User: How does a binder cover exposed hydrophobic strands while also satisfying the acidic side chains around them? That is the problem posed by this site on a bacterial DUF2442 domain-containing protein.

The target sequence is: MKIAAVVPLEDHILFVEAEDGSTGVFDLTPYLAAEAFAPLQDHAEFLAVHNGGYFLEWPCGADLSADTIEANLKAVPPDIA

The starting 82-residue minibinder is: SLKELKIEFHMEIIRVLMRLVGKGAQDETLKKAIKDLRKEFEKEFEKIEDEKEREEFVSSMDMIMEQLLEFFLRKARRLRAQ

Structure prediction before any mutation:
Amino acid sequence: MKIAAVVPLEDHILFVEAEDGSTGVFDLTPYLAAEAFAPLQDHAEFLAVHNGGYFLEWPCGADLSADTIEANLKAVPPDIA
Amino acid sequence: SLKELKIEFHMEIIRVLMRLVGKGAQDETLKKAIKDLRKEFEKEFEKIEDEKEREEFVSSMDMIMEQLLEFFLRKARRLRAQ
Repeated sequence: MKIAAVVPLEDHILFVEAEDGSTGVFDLTPYLAAEAFAPLQDHAEFLAVHNGGYFLEWPCGADLSADTIEANLKAVPPDIA
Repeated sequence: SLKELKIEFHMEIIRVLMRLVGKGAQDETLKKAIKDLRKEFEKEFEKIEDEKEREEFVSSMDMIMEQLLEFFLRKARRLRAQ
């Protein structure tokens, strides 16, 4: 998956759009217990996310692979016919 | 849980706004859709018994709706400019 856009929302939720047009939300909260991600509890730090295409990264040094995002993304529900 | 409920609201907002952008909706239509969704979500907000939790949940959801509306307004404008 290649990330086309990321929007940091409240409560450590990321809205993610892939280049293929698929979208979903990713909850970062389970990762905040890890030392590398703990600085993201500061909302200003969380908002500073950078889209690296195949990963997201933050100024504190935390990073998150697109594969991890894809595996845990809550995709927008499909159309119900 | 309240966290799961919040995630469900994010997904509903995204689904509604994406559908409208795909139909070529104008800015006013997107703004109205957010107002209508806010009214629908109000029913779920009232089920949160603790006043402090409810106020924090509502504040968070209002900020999320504003952020998503701004994102989709920009997306719609870019598509119209092509």

Expert: It sets helices 1 and 3 against those strands and nearby loops. None of these binders has been made or tested; all structures and binding effects are predictions. Each candidate is compared with the parent sequence, the best design so far.

User: What is the impact of L68T on binding strength?

Expert: Predicted binding strength decreases. The binder's Leu68, in helix 3, rests against target Leu9 and Phe15. With threonine there is no reliable pose, perhaps because a small polar residue covers this greasy patch poorly.

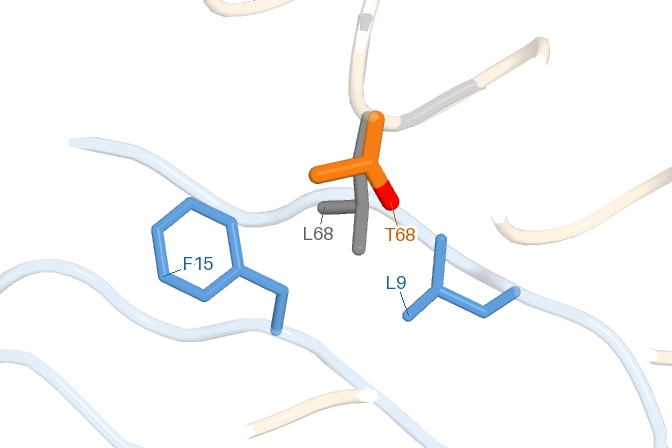
L68T is overlaid on the parent's pose, with the old side chain gray, the new one orange, and target Leu9 and Phe15 blue. Each close-up shows one of several predicted models, with close polar atoms joined by dashes; the text goes by what most predictions agree on, which may be fewer bonds.

User: Does I14W raise, lower or preserve binding?

Expert: It lowers predicted binding. Ile14, in helix 1, touches target Phe15 and Val76. The tryptophan candidate cannot be placed with confidence, suggesting that its rings are too bulky.

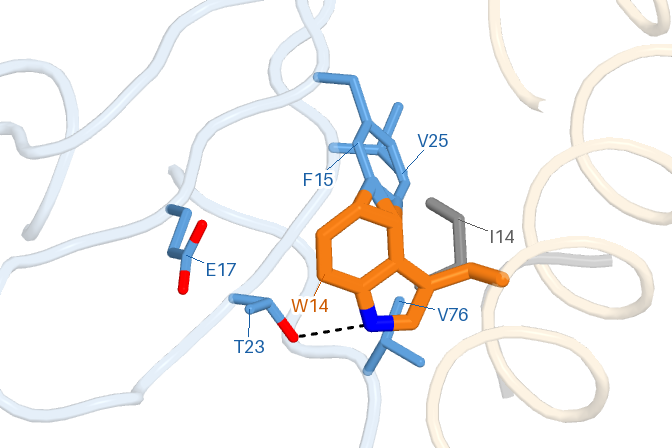
I14W is shown with target Phe15, Val25 and Val76.

User: Plainly, does M63R help or harm?

Expert: It helps greatly in the prediction. Met63, in helix 3, merely leans on target Glu10, whereas arginine forms a salt bridge with it, the likely source of the gain. Binder Gln67 also gains a hydrogen bond to the backbone of target Pro8. M63R joins the parent sequence.

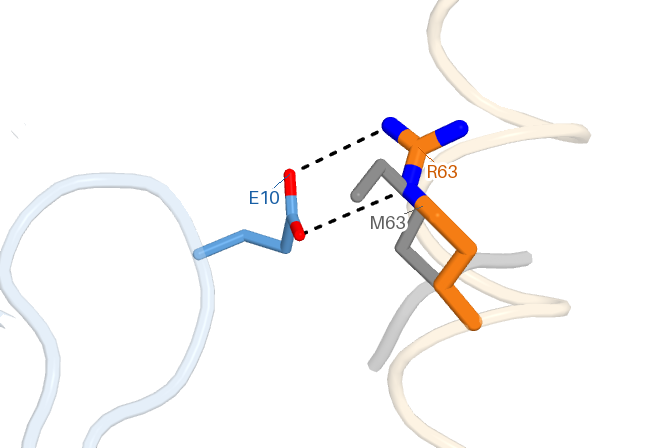
M63R is shown with target Glu10.

User: Give a verdict on Q67F: tighter, looser or the same?

Expert: Far looser, as modelled. Gln67, in helix 3, touches target Leu9 besides bonding to Pro8. Phenylalanine leaves the pose uncertain, possibly because its ring does not fit there.

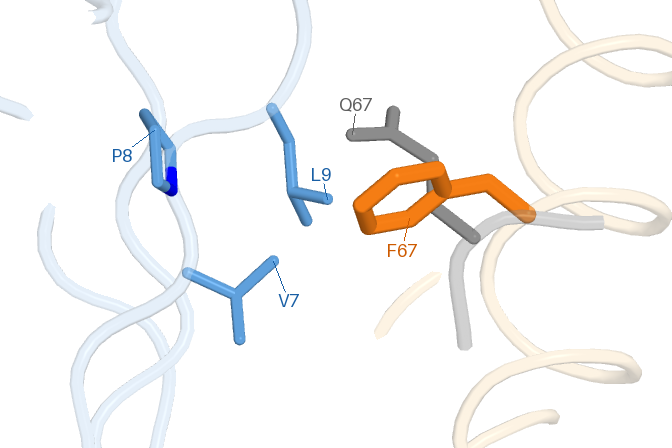
Q67F is shown with target Val7, Pro8 and Leu9.

User: How does G22R affect binding strength?

Expert: Computed strength increases. Gly22, in helix 1, has no lasting target contact, while arginine reaches the backbone of target Gly21 with a hydrogen bond. That apparently outweighs the contacts lost by binder His10 and Met18, and G22R is carried forward.

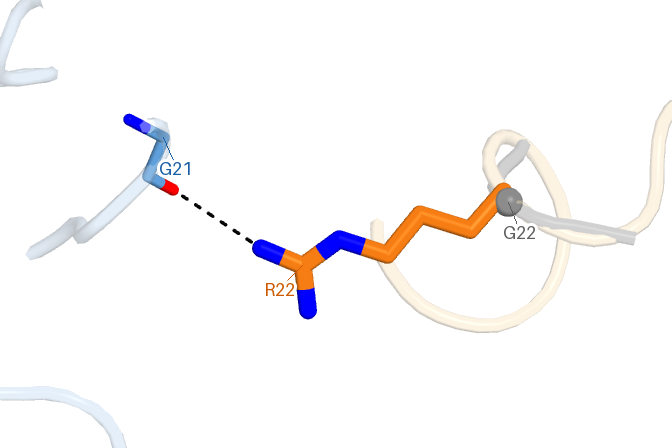
G22R is shown with target Gly21.

User: Is binding raised, lowered or preserved by F72I?

Expert: Lowered, by prediction. Phe72, in helix 3, meets target Phe15, which the shorter isoleucine seems unable to reach consistently. Binder Arg22 also loses its hydrogen bond.

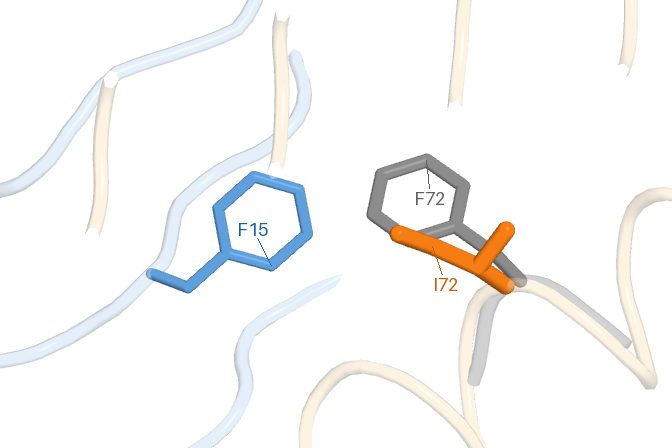
F72I is shown with target Phe15.

User: Does K6R help or harm?

Expert: It harms predicted binding severely. Lys6, in helix 1, forms a salt bridge with target Asp11, and arginine keeps it while also pressing against that residue. The contacts do not explain the drop.

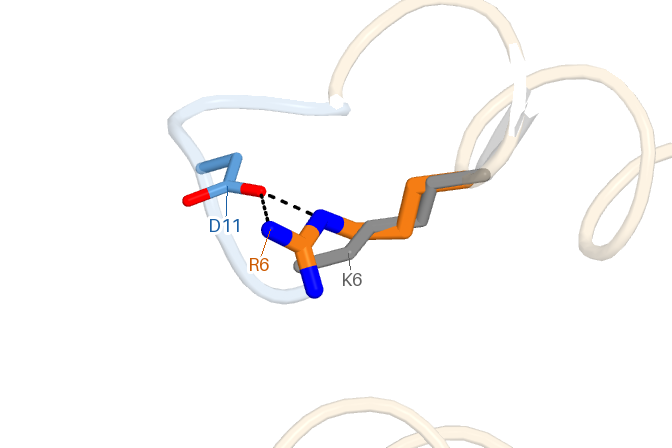
K6R is shown with target Asp11.

User: Is K3R tighter, looser or the same?

Expert: Looser, as computed. Lys3, in helix 1, pairs with target Asp27 and hydrogen-bonds to Thr29. Arginine keeps both, adding a bond to the target's Asp11 backbone and contact with its Ile13. However, binder Ile7 loses Ile13, so the larger group may disturb neighbouring packing.

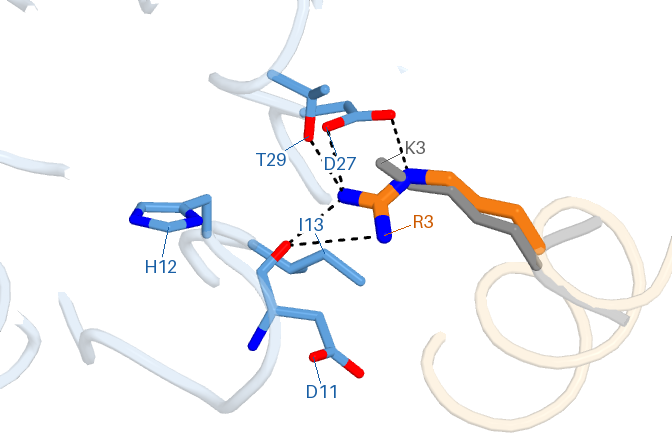
K3R is shown with target Asp11, Ile13, Asp27 and Thr29.

User: What does R15A do to binding strength?

Expert: Predicted strength is essentially unaffected. Arg15, in helix 1, lies against target Val76, which alanine only grazes, so that contact seems dispensable. The parent sequence keeps arginine.

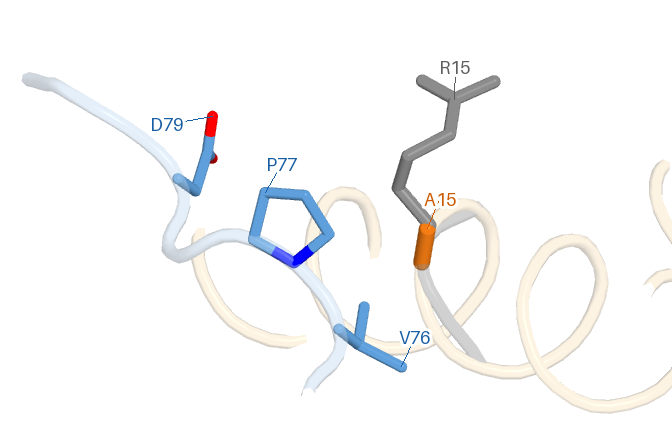
R15A is shown with target Val76, Pro77 and Asp79.

User: Does R19K raise, lower or preserve binding?

Expert: It roughly preserves modelled binding. At this helix 1 position, both residues are positive and both touch target Asp79. Arg19 stays.

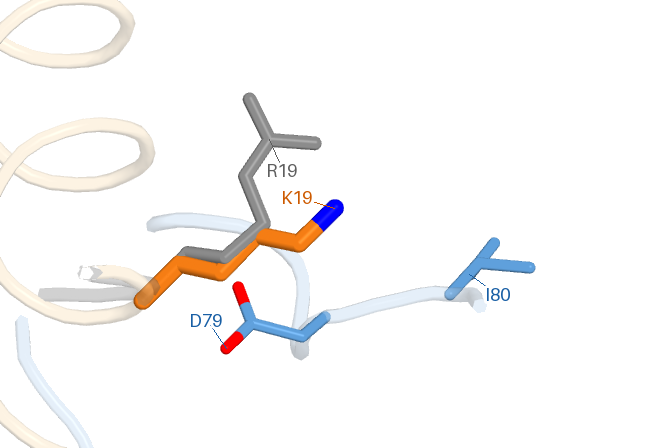
R19K is shown with target Asp79 and Ile80.

User: Tell me whether I14T helps or harms.

Expert: It is expected to harm binding greatly. Threonine still meets target Phe15 and Val76, but puts a hydroxyl where isoleucine offers only hydrocarbon, and binder Ile7 loses target Lys74. Together with I14W, this suggests that the position needs a medium-sized nonpolar residue.

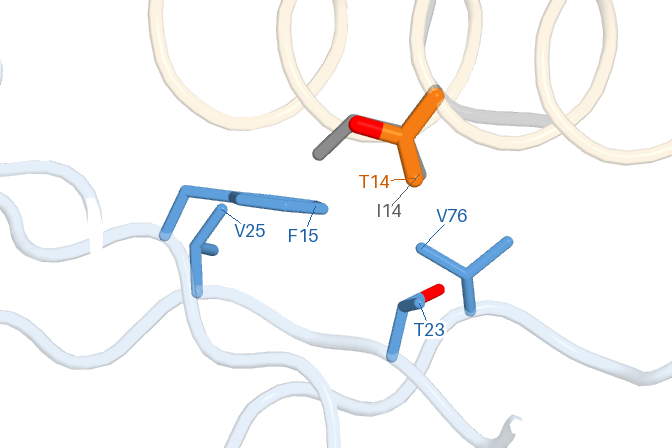
I14T is shown with target Phe15, Thr23, Val25 and Val76.

User: What is the verdict on F71L?

Expert: Looser, in the prediction. Phe71, in helix 3, spans target Ala5, Val7 and Phe15, while leucine trades Val7 for Glu17. The pose shifts, and binder Lys3 and Lys6 lose their salt bridges, so the ring may hold the whole binder in register.

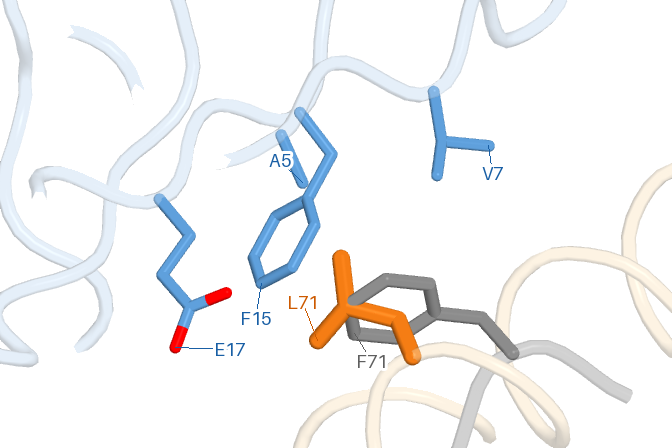
F71L is shown with target Ala5, Val7, Phe15 and Glu17.

User: Identify the impact of H10I.

Expert: Predicted binding strength increases sharply. His10, in helix 1, only brushes target Leu9, Ile13 and Val25. Isoleucine settles against Leu9 and Ile13, probably suiting them better than a polar ring does. Binder Ile7 also exchanges target Lys74 for Val25. H10I enters the parent sequence.

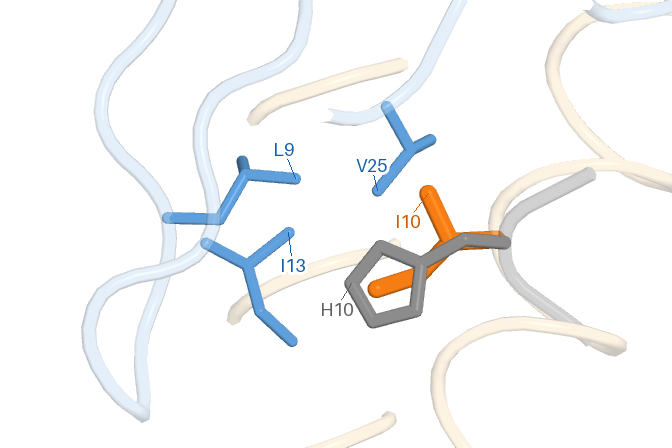
H10I is shown with target Leu9, Ile13 and Val25.

User: Would R19Q raise, lower or preserve binding?

Expert: Computed binding is about preserved. In this parent sequence, Arg19 forms a salt bridge with target Asp79. Glutamine offers a hydrogen bond instead, and is not adopted.

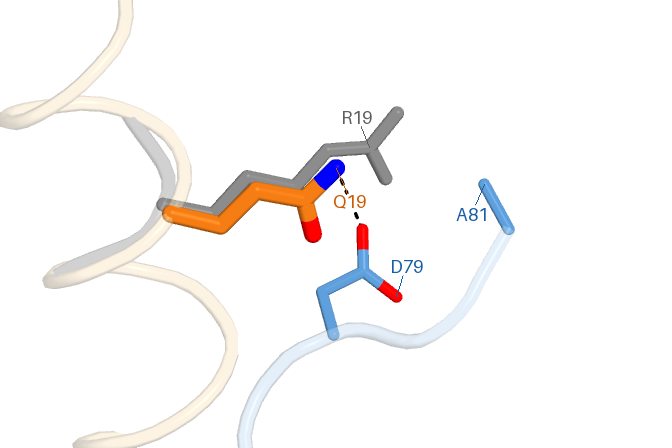
R19Q is shown with target Asp79 and Ala81.

User: Is Q67A a help or a harm?

Expert: Neither, really, as modelled. Alanine gives up the bond to target Pro8 and most of the contact with Leu9. The trouble with Q67F therefore looks more like bulk than a missing hydrogen bond. Gln67 remains.

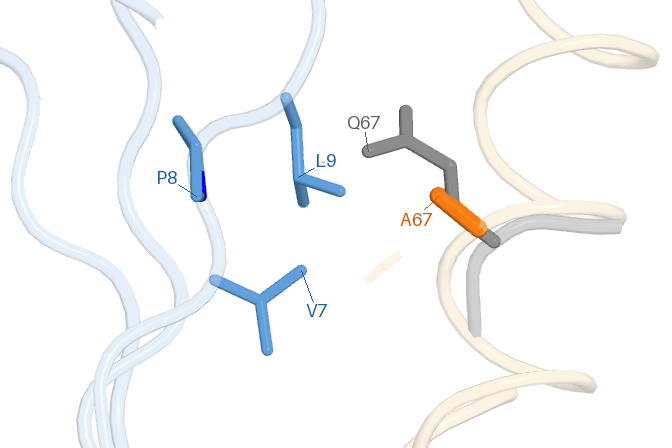
Q67A is shown with target Val7, Pro8 and Leu9.

User: Tighter, looser or the same with M11E?

Expert: Looser, by prediction. Met11, in helix 1, contacts target Val25, Lys74 and Val76. Glutamate gains a salt bridge with Lys74 but loses Val25, and binder Ile7, Ile14 and Arg15 lose some packing. The charge pair apparently cannot repay the lost hydrophobic cover.

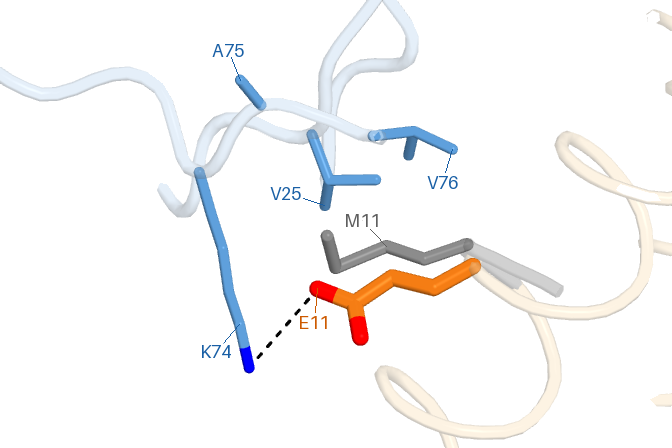
M11E is shown with target Val25, Lys74 and Val76.

User: How does binding strength respond to R19T?

Expert: It is predicted to be about unchanged. Threonine touches target Asp79 without arginine's salt bridge, suggesting that the bridge adds little. The parent sequence stands.

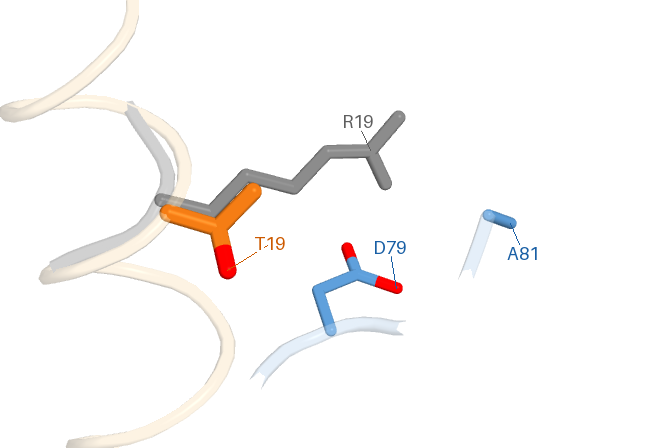
R19T is shown with target Asp79 and Ala81.

User: With Ile10 now in the binder, does R19K raise, lower or preserve binding?

Expert: It again roughly preserves predicted binding. Lysine lies against target Asp79 but drops the salt bridge, and is not carried forward.

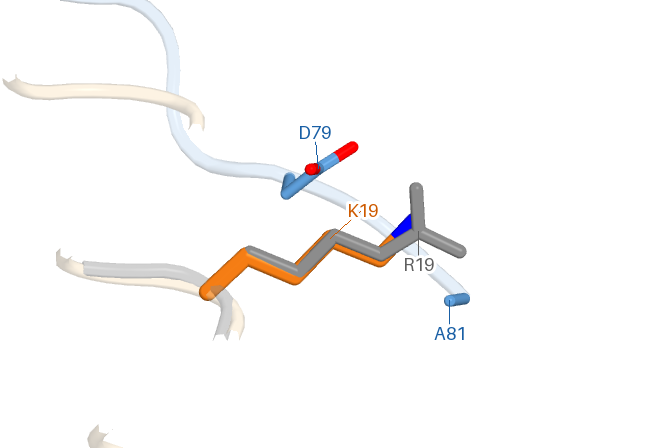
R19K is shown with target Asp79 and Ala81.

User: Does L68Y help or harm?

Expert: It harms modelled binding badly. Leu68 now touches target Phe15, and tyrosine reaches Leu9 as well. But binder Ile64 loses target Leu9 and Glu10, and binder Phe72 loses Phe15, so the larger side chain probably crowds its neighbours.

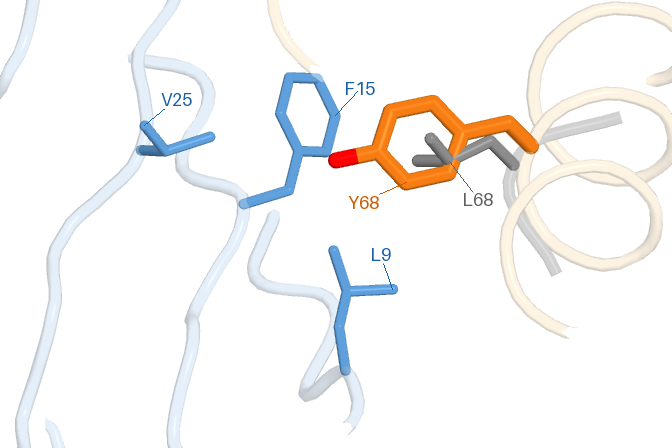
L68Y is shown with target Leu9, Phe15 and Val25.

User: Which candidate is best overall?

Expert: The one combining M63R, G22R and H10I. It is predicted to bind far better than the start, with a confidently modelled interface.

Its sequence is: SLKELKIEFIMEIIRVLMRLVRKGAQDETLKKAIKDLRKEFEKEFEKIEDEKEREEFVSSMDRIMEQLLEFFLRKARRLRAQ

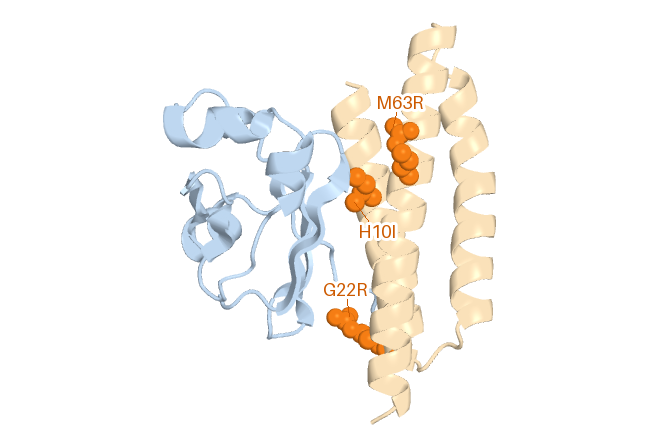
The whole complex shows the target in pale blue and the binder in pale orange, with H10I, G22R and M63R as orange spheres.

User: What does this target want from a binder?

Expert: The predictions favor a closely fitted hydrophobic centre. On binder helix 1, Ile7, Ile10, Met11 and Ile14 cover target Leu9, Ile13, Phe15, Val25 and Val76. On helix 3, leucine at 68 and phenylalanines at 71 and 72 gather around target Phe15.

At the rim, they favor long basic side chains: binder Arg63 for target Glu10, Arg22 for the Gly21 backbone, and lysines rather than arginines at 3 and 6 for Asp27 and Asp11. Binder positions 15 and 67 accept alanine, and 19 accepts several polar residues.

They disfavor polar or charged residues in the centre, large aromatics at 14, 67 and 68, and smaller aliphatic replacements at 71 and 72. An added contact is no assurance of better predicted binding, especially when neighbouring residues lose their packing.